Nanobody against a bacterial ribonuclease P protein: working through the substitutions one mutant at a time

The surface in question is a patch built from separate stretches of the target chain: the strand and loop around S35 to S39, the loop from P74 to G79 running into V80, and the tail end from A112 to Q116. It is mostly polar, with an acid at E78, a lysine at K75, and small greasy spots at A77, V80 and I115. The target is the protein component of ribonuclease P from a candidate-phylum bacterium, the partner of the RNA that trims the leader from precursor tRNAs. The binder is a nanobody, and numbering simply counts along each chain as shown, not by an antibody scheme.

Everything below, structures and outcomes alike, is a structure prediction model's opinion of the interface; nothing here was measured at the bench.

Target sequence: MLPKKNRLTKKGDFERVSSKGNYFSFQNISLKTTSNNSSFPRIGFSIGKKISVKAINRNQIKRVLRESFQEHLPKIAEGVDIVVYFKKDNQSEKLIDSKKTAARVEKLLKKANLIQ

Starting binder: QVQLQESGGGTVQPGGSLKLSCSAAPEFTISDYVMGWFRQAPGQEREFVAGILRSGRLTYYADSVKGRFTISRDNAMNAVYLQMNSVKAEDTAVYYCAAKKTPRVRFDVSDFDYWGQGTQVTVSS

A model of the two together, with the target as the first chain:
Amino acid sequence: MLPKKNRLTKKGDFERVSSKGNYFSFQNISLKTTSNNSSFPRIGFSIGKKISVKAINRNQIKRVLRESFQEHLPKIAEGVDIVVYFKKDNQSEKLIDSKKTAARVEKLLKKANLIQ
Amino acid sequence: QVQLQESGGGTVQPGGSLKLSCSAAPEFTISDYVMGWFRQAPGQEREFVAGILRSGRLTYYADSVKGRFTISRDNAMNAVYLQMNSVKAEDTAVYYCAAKKTPRVRFDVSDFDYWGQGTQVTVSS
């Protein structure tokens, strides 16, 4: 989904972004972001068992979020690491709404000054 | 010590064109910075005009200049440019080159750490 060069995968990188990153949120989606030493944005997803104990559901959420971020990838700022978080809202464990999520992701990226 | 210096300002007729240059001192490695052009008219606050990421891949413009102005950079020549086309009276201002290290797409005056002295552009008929 995301190109390999745009994936944040190492535990140490997640920990660095978690400790040094600036926090931004919009509705049930949030992120932390900090600079990296490359020319590429790198994006990782941190979706824990508190959201759903079922791996299928967590993977569905990650997939929708990944697709939403990928739409913006050509416009995302250079040299940033991003860790994306998801929170339960009042809605059930039903299938995540892709259109609603895409709109929230766009608002979040603008709020964080990662896109214009 | 001054790290950025603008040039190319002057008088131009409405509808005309002008190209501004921003040269960096040899010890100032422009490729490490997000660069921007700002302007300030008499009695106004300094406002964003155009911005460009370190590689030149992405450029940003104030709505008032979109389609008329083009920012570019030549990292090998340690320089940034602003091509001003179809100029209008409201483009009259002192134009400043500025640099910041933070990669985020935010172009407030407070985000920029290094500034040139400015070059006057006057649009008159």

In the starting model, CDR2 covers the 74 to 79 loop. L53 sits against E78, S55 hydrogen-bonds to it, and R57 forms a salt bridge with it while also bonding to the backbone of P74 and I76. L58 lies on K75 and Y60 on Q116. CDR3 handles the rest: P103 touches S35 and V80, while R104, V105 and R106 line up along the target's tail. Each mutant below is built on the running best at that point.

The first mutant carries R104->L in CDR3. The arginine's side chain hydrogen-bonds to the backbone of A112 and rests against N113. Comment attached to R104->L: seems to help binding, by a plain predicted margin, so it becomes the running best. L104 keeps the N113 contact but gives up the hydrogen bond. Perhaps shedding a flexible, charged side chain is worth more here than that one bond.

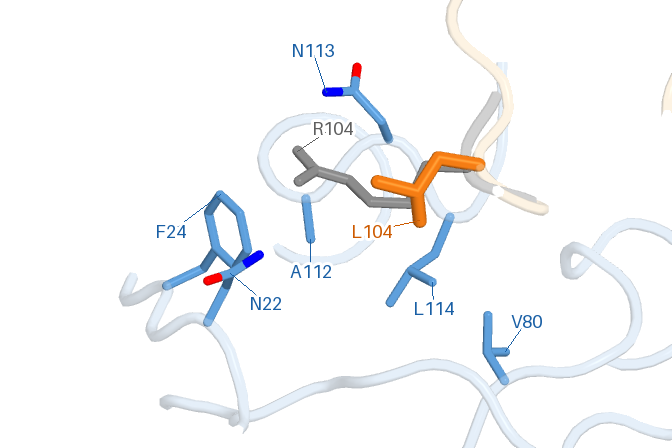
Close-up of R104->L with target residues A112, N113 and L114 among those drawn; the old side chain is gray, the new one orange and the target's residues blue. In every panel, a dashed line is a polar contact in that particular model; a bond that most other predictions lack is treated as absent in the text.

Next come K100->Q and V105->A together, both in CDR3. K100 has no steady contact with the target. V105 touches A77, I115 and Q116, and its backbone pairs with that of N113. Re: K100->Q with V105->A on this binder: it is predicted to bind the target much more loosely, and the running best stays. The model settles on no reliable placement, so there are no new contacts to read. Alanine's smaller side chain would fill less of the space between A77 and I115, which may matter, but the pair was not split.

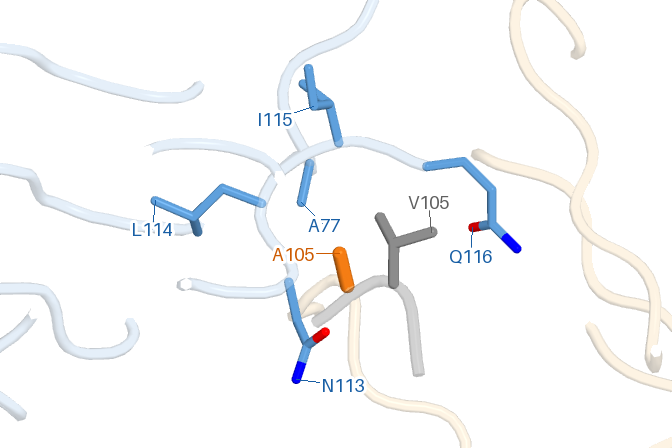
Close-up of V105->A beside target residues A77, N113, I115 and Q116.

This mutant has a single substitution, P103->R, in CDR3. In the running best, P103 rests on V80. Predicted binding of the target by this binder after P103->R deteriorated badly, and the substitution is dropped. Again the model gives no dependable pose. One possibility is that a long, charged side chain is a poor swap for proline beside greasy V80 when nothing around it changes.

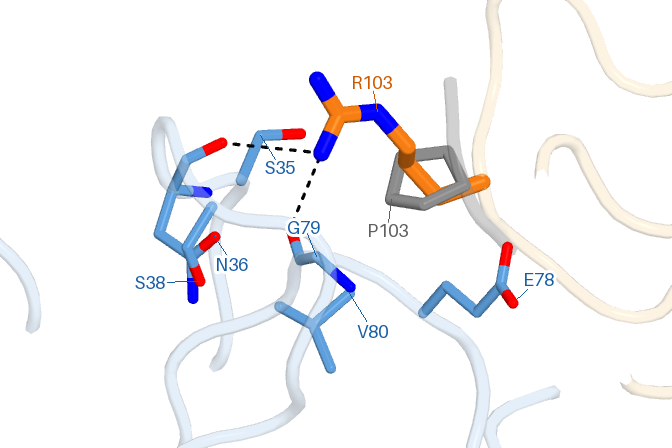
Close-up of P103->R near target residues S35, N36, G79 and V80.

Back to position 104, now with L104->G. The leucine lies against N113. Provided L104->G is present, the binder's hold on the target is expected to loosen, a plain loss, so L104 stays. G104 only grazes A77 and N113, and V105 shifts from A77 towards N113. Glycine has no side chain to offer, which is probably the cost.

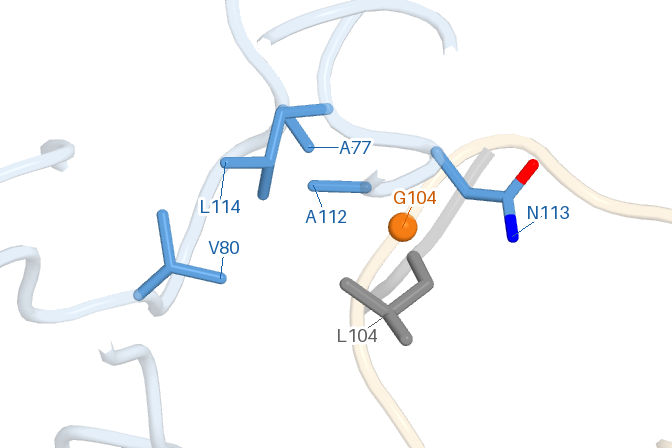
Close-up of L104->G with target residues A77, A112, N113 and L114.

The following mutant pairs L58->N in CDR2 with L104->S in CDR3. L58 covers K75, and L104 lies against N113. Here L58->N with L104->S lowers predicted binding, again by a plain margin, and neither is kept. N58 makes only a glancing contact with E78, while S104 still touches N113. R54's side chain picks up a hydrogen bond to the backbone of N36 and V105's backbone gains one to Q116, but R57 loses its bond to the backbone of P74. Asparagine may be too short to replace the cover over K75, though this mutant alone can't assign the blame.

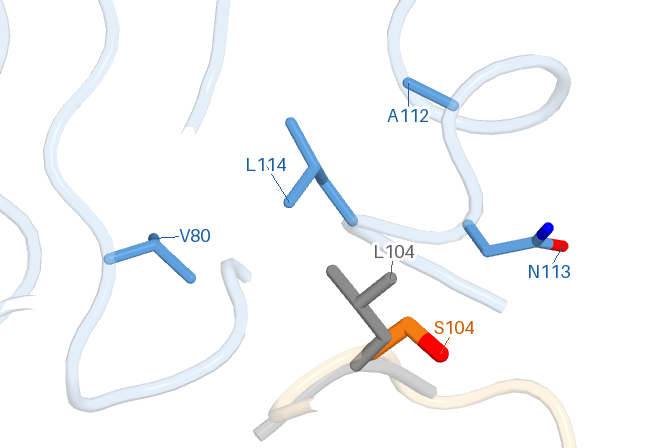
Close-up of L104->S with target residues A112, N113 and L114.

Now R54->L in CDR2 together with P103->R in CDR3. R54 bonds to E78 through its own backbone, and P103 rests on V80. R54->L with P103->R makes predicted binding much stronger, and the pair becomes the running best. L54 keeps the backbone bond to E78 and now covers S39. R103's side chain hydrogen-bonds to the backbone of N36, S38 and G79 and lies along G79. Since P103->R fared so badly beside R54, the two seem to depend on each other; removing one positive charge may give the other room. R54->L was never tried alone.

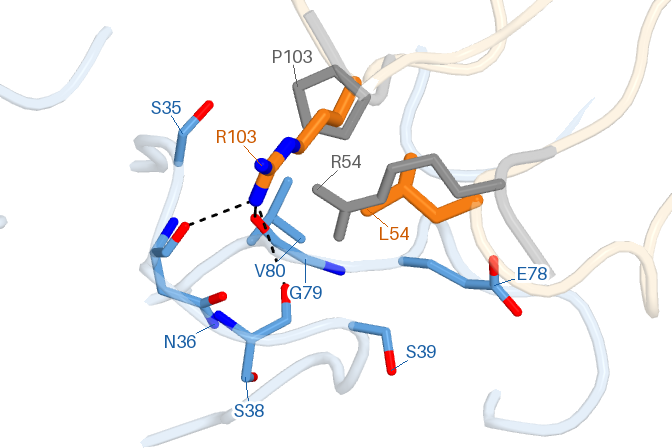
Close-up of P103->R and R54->L with target residues N36, S38, S39, E78 and G79.

L53->R in CDR2 and V105->Y in CDR3 go in together. L53 sits against E78; V105 touches A77, I115 and Q116 and pairs backbone to backbone with N113. Comment attached to L53->R with V105->Y: seems to hurt binding, and severely, in the model's view. The running best stands. No trustworthy placement comes out. Tyrosine is far bulkier than valine and may not fit, but the arginine could be at fault just as well.

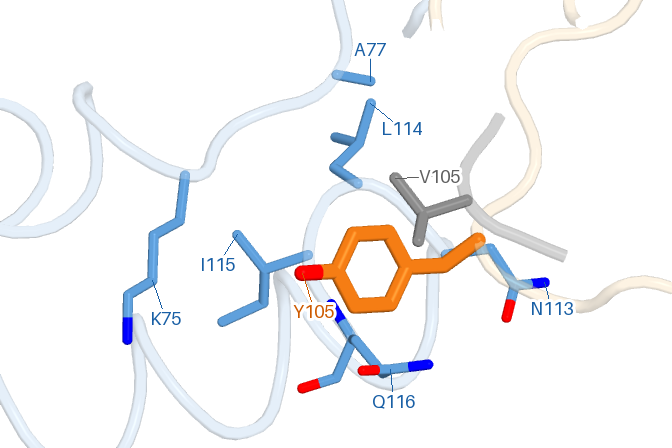
Close-up of V105->Y, laid onto the earlier design's pose, near target residues A77, N113, I115 and Q116.

Another pair: L53->K in CDR2 and L104->Q in CDR3. L53 sits against E78, and L104 now touches both N113 and L114. Re: L53->K with L104->Q on this binder: it is predicted to bind the target far more loosely, so both are discarded. A lysine facing E78 looks sensible on charge alone, yet the model finds no convincing pose, and the contacts don't explain which change does the damage.

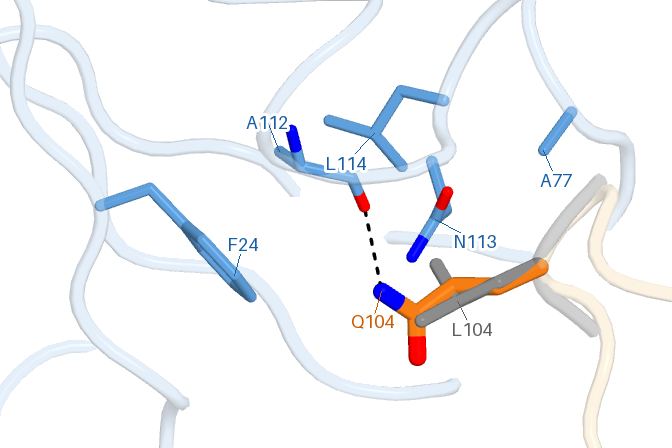
Close-up of L104->Q with target residues A77, A112, N113 and L114.

Y60->E comes alone, at the end of CDR2. The tyrosine lies on Q116. Predicted binding of the target by this binder after Y60->E deteriorated sharply, and Y60 is retained. The complex no longer resolves into a reliable arrangement. Glutamate removes the aromatic ring that covered Q116, which is the likeliest reason.

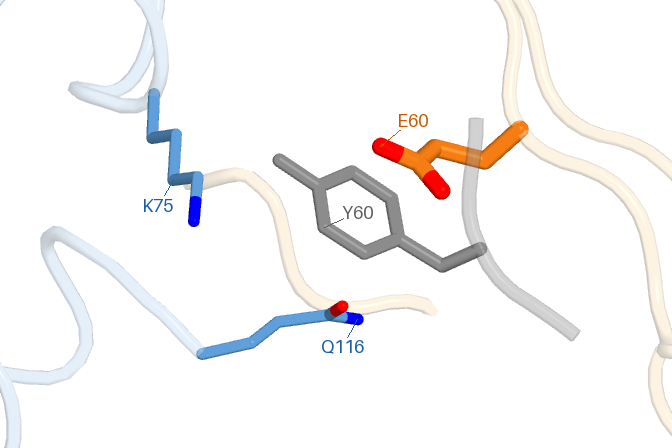
Close-up of Y60->E with target residues K75 and Q116.

The same position returns with Y60->L, joined by R106->L in CDR3. Y60 covers Q116 and R106 lies against N113. Provided Y60->L and R106->L are present, the binder's hold on the target is expected to loosen drastically; the running best is unchanged. No pose is dependable enough to interpret. Leucine is greasy but not aromatic, so the missing ring may count here too, though R106->L shares the suspicion.

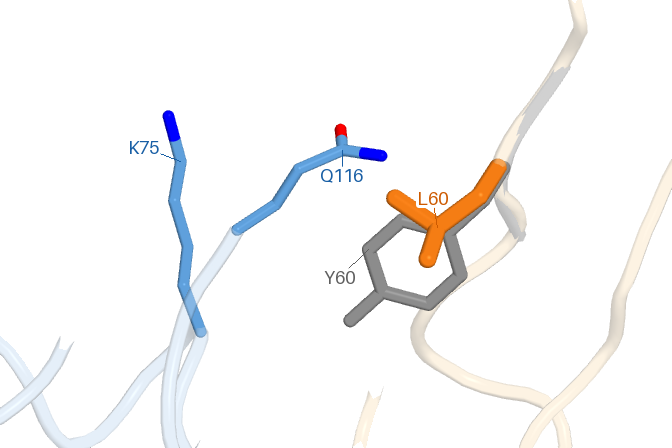
Close-up of Y60->L, laid onto the earlier design's pose, with target residues K75 and Q116.

Next, L53->Y and Y60->S, both in CDR2. L53 sits against E78 and Y60 against Q116. Here L53->Y with Y60->S lowers predicted binding by a wide margin, and neither goes forward. Once more there is no settled pose. Serine is small and has no ring to lay over Q116, but the new tyrosine at 53 could contribute as well.

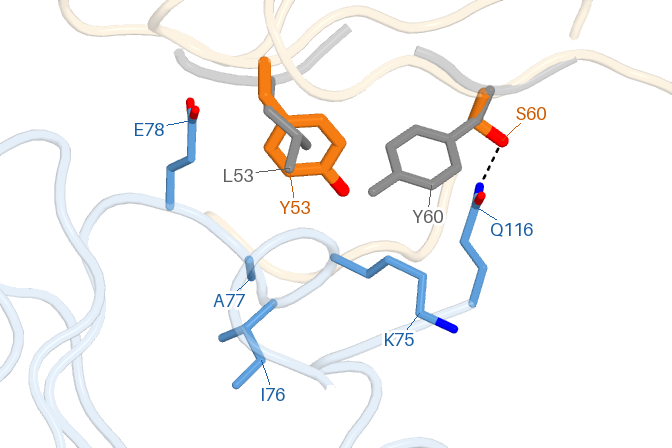
Close-up of L53->Y and Y60->S with target residues K75, A77, E78 and Q116.

L104->S gets its own mutant this time. L104 touches N113 and L114. L104->S makes predicted binding no different, and the running best keeps its leucine. S104 holds on to N113 but loses L114. V105's backbone gains a hydrogen bond to Q116, and R103 trades its bond to the backbone of S38 for contact with V80. Those gains and losses may simply offset each other.

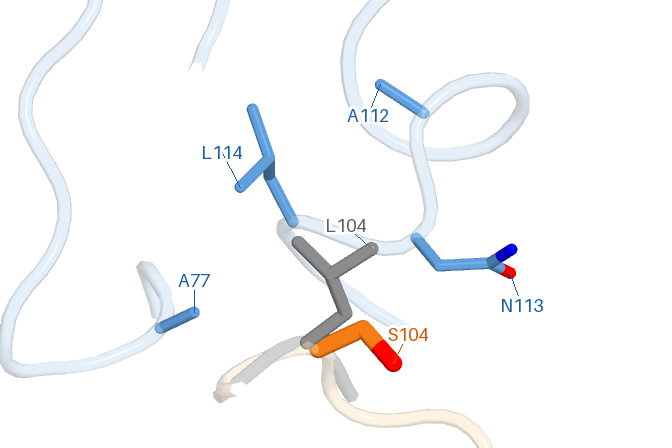
Close-up of L104->S with target residues A77, A112, N113 and L114.

R106->Y is also made singly. The arginine lies against N113. Comment attached to R106->Y: seems not to matter for binding, as the model sees it, so R106 stays in the running best. Y106 still lies against N113, while R103 again gives up its bond to the backbone of S38 and touches S35 instead. Either side chain is large enough to cover N113, which may be why little changes.

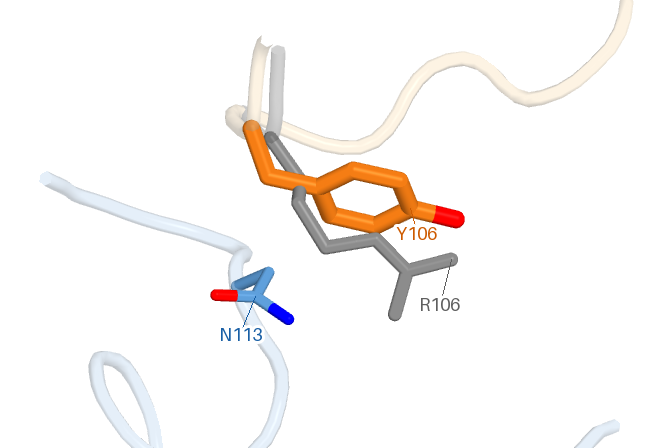
Close-up of R106->Y with target residue N113.

This mutant combines L58->Q in CDR2 with R106->K in CDR3. L58 covers K75 and R106 lies against N113. Re: L58->Q with R106->K on this binder: it is predicted to bind the target more tightly, by a plain margin, and it takes over as the running best. Q58 still covers K75 and adds side-chain hydrogen bonds to E78 and to the backbone of I76. K106 keeps the N113 contact. R57 loses both its salt bridge with E78 and its bond to the backbone of P74, and R103 swaps S38 for S35. Glutamine's polar reach probably makes up for what R57 loses, though R106->K was not tested apart.

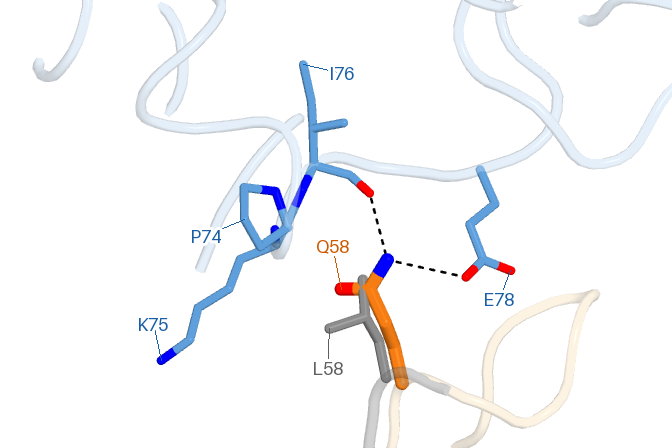
Close-up of L58->Q with target residues P74, K75, I76 and E78.

Q58->N in CDR2 is then paired with V105->A in CDR3. Q58 has the contacts just described; V105 touches A77, I115 and Q116 and pairs with the backbone of N113. Predicted binding of the target by this binder after Q58->N with V105->A deteriorated severely, so both are rejected. The model offers no pose worth reading. Both replacements are shorter than what they replace, and either could leave a gap.

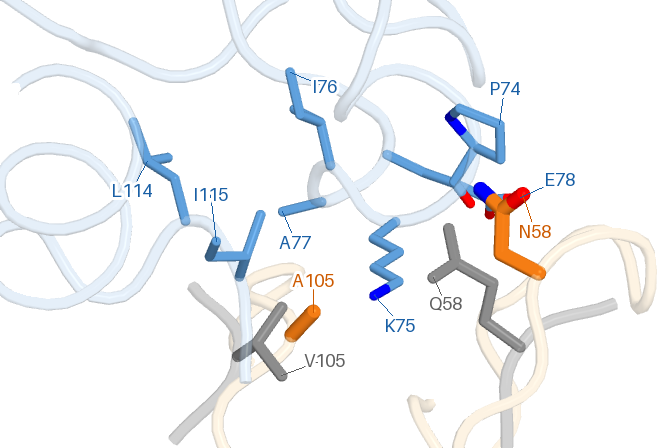
Close-up of V105->A and Q58->N with target residues K75, I76, A77, E78 and I115.

The last mutant joins Y60->D in CDR2 to L104->S in CDR3. Y60 lies on Q116, and L104 touches N113 and L114. Provided Y60->D and L104->S are present, the binder's hold on the target is expected to loosen, a plain loss rather than a collapse, and the running best stands. D60 still touches Q116, S104 still touches N113, and V105 reaches L114. Because L104->S alone made little difference on an earlier background, losing the ring at 60 is the likelier cost.

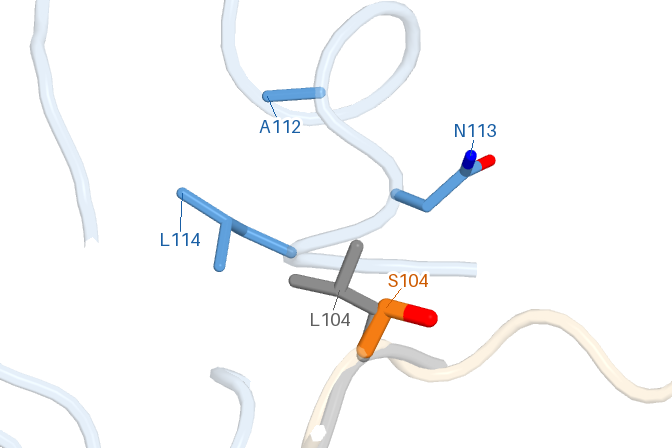
Close-up of L104->S with target residues A112, N113 and L114.

So the overall best is the mutant that brought in L58->Q and R106->K, on top of R104->L, R54->L and P103->R. It is predicted to bind far better than the starting binder, with a confidently modelled interface.

Final binder: QVQLQESGGGTVQPGGSLKLSCSAAPEFTISDYVMGWFRQAPGQEREFVAGILLSGRQTYYADSVKGRFTISRDNAMNAVYLQMNSVKAEDTAVYYCAAKKTRLVKFDVSDFDYWGQGTQVTVSS

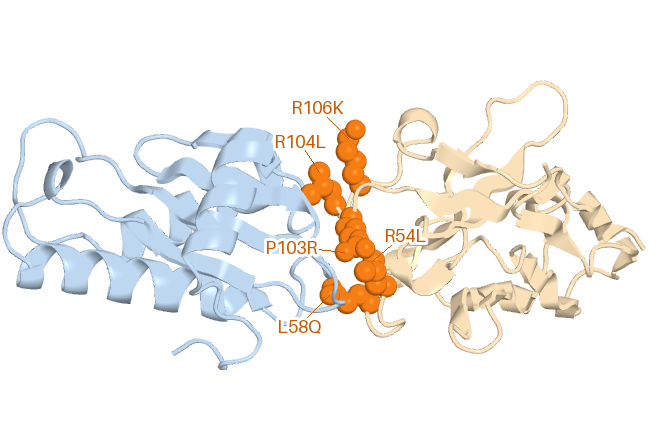
The whole final complex, target pale blue and binder pale orange, with the side chains that differ from the start as orange spheres.

What does this target want from a binder? The predictions favor an aromatic at 60 to cover Q116: glutamate alone was costly, and leucine, serine and aspartate all appeared in losing pairs. They favor valine at 105, between A77 and I115, since alanine and tyrosine both went badly, though always with a partner. Leucine at 53 against E78 looks worth keeping, with the same caveat for arginine, lysine and tyrosine.

Around N36 and G79, a long side chain that can hydrogen-bond to the target's backbone pays off, as R103 does, but only with leucine at 54 in what was tried; avoid adding that arginine while R54 remains. Over K75 and E78, glutamine at 58 looks better than leucine, and asparagine looks too short, though each was tested in company. Against N113, position 104 favors leucine over arginine, accepts serine, and suffers with glycine. Position 106 is more forgiving: arginine and tyrosine come out level, lysine sits in the best design, and leucine remains unresolved.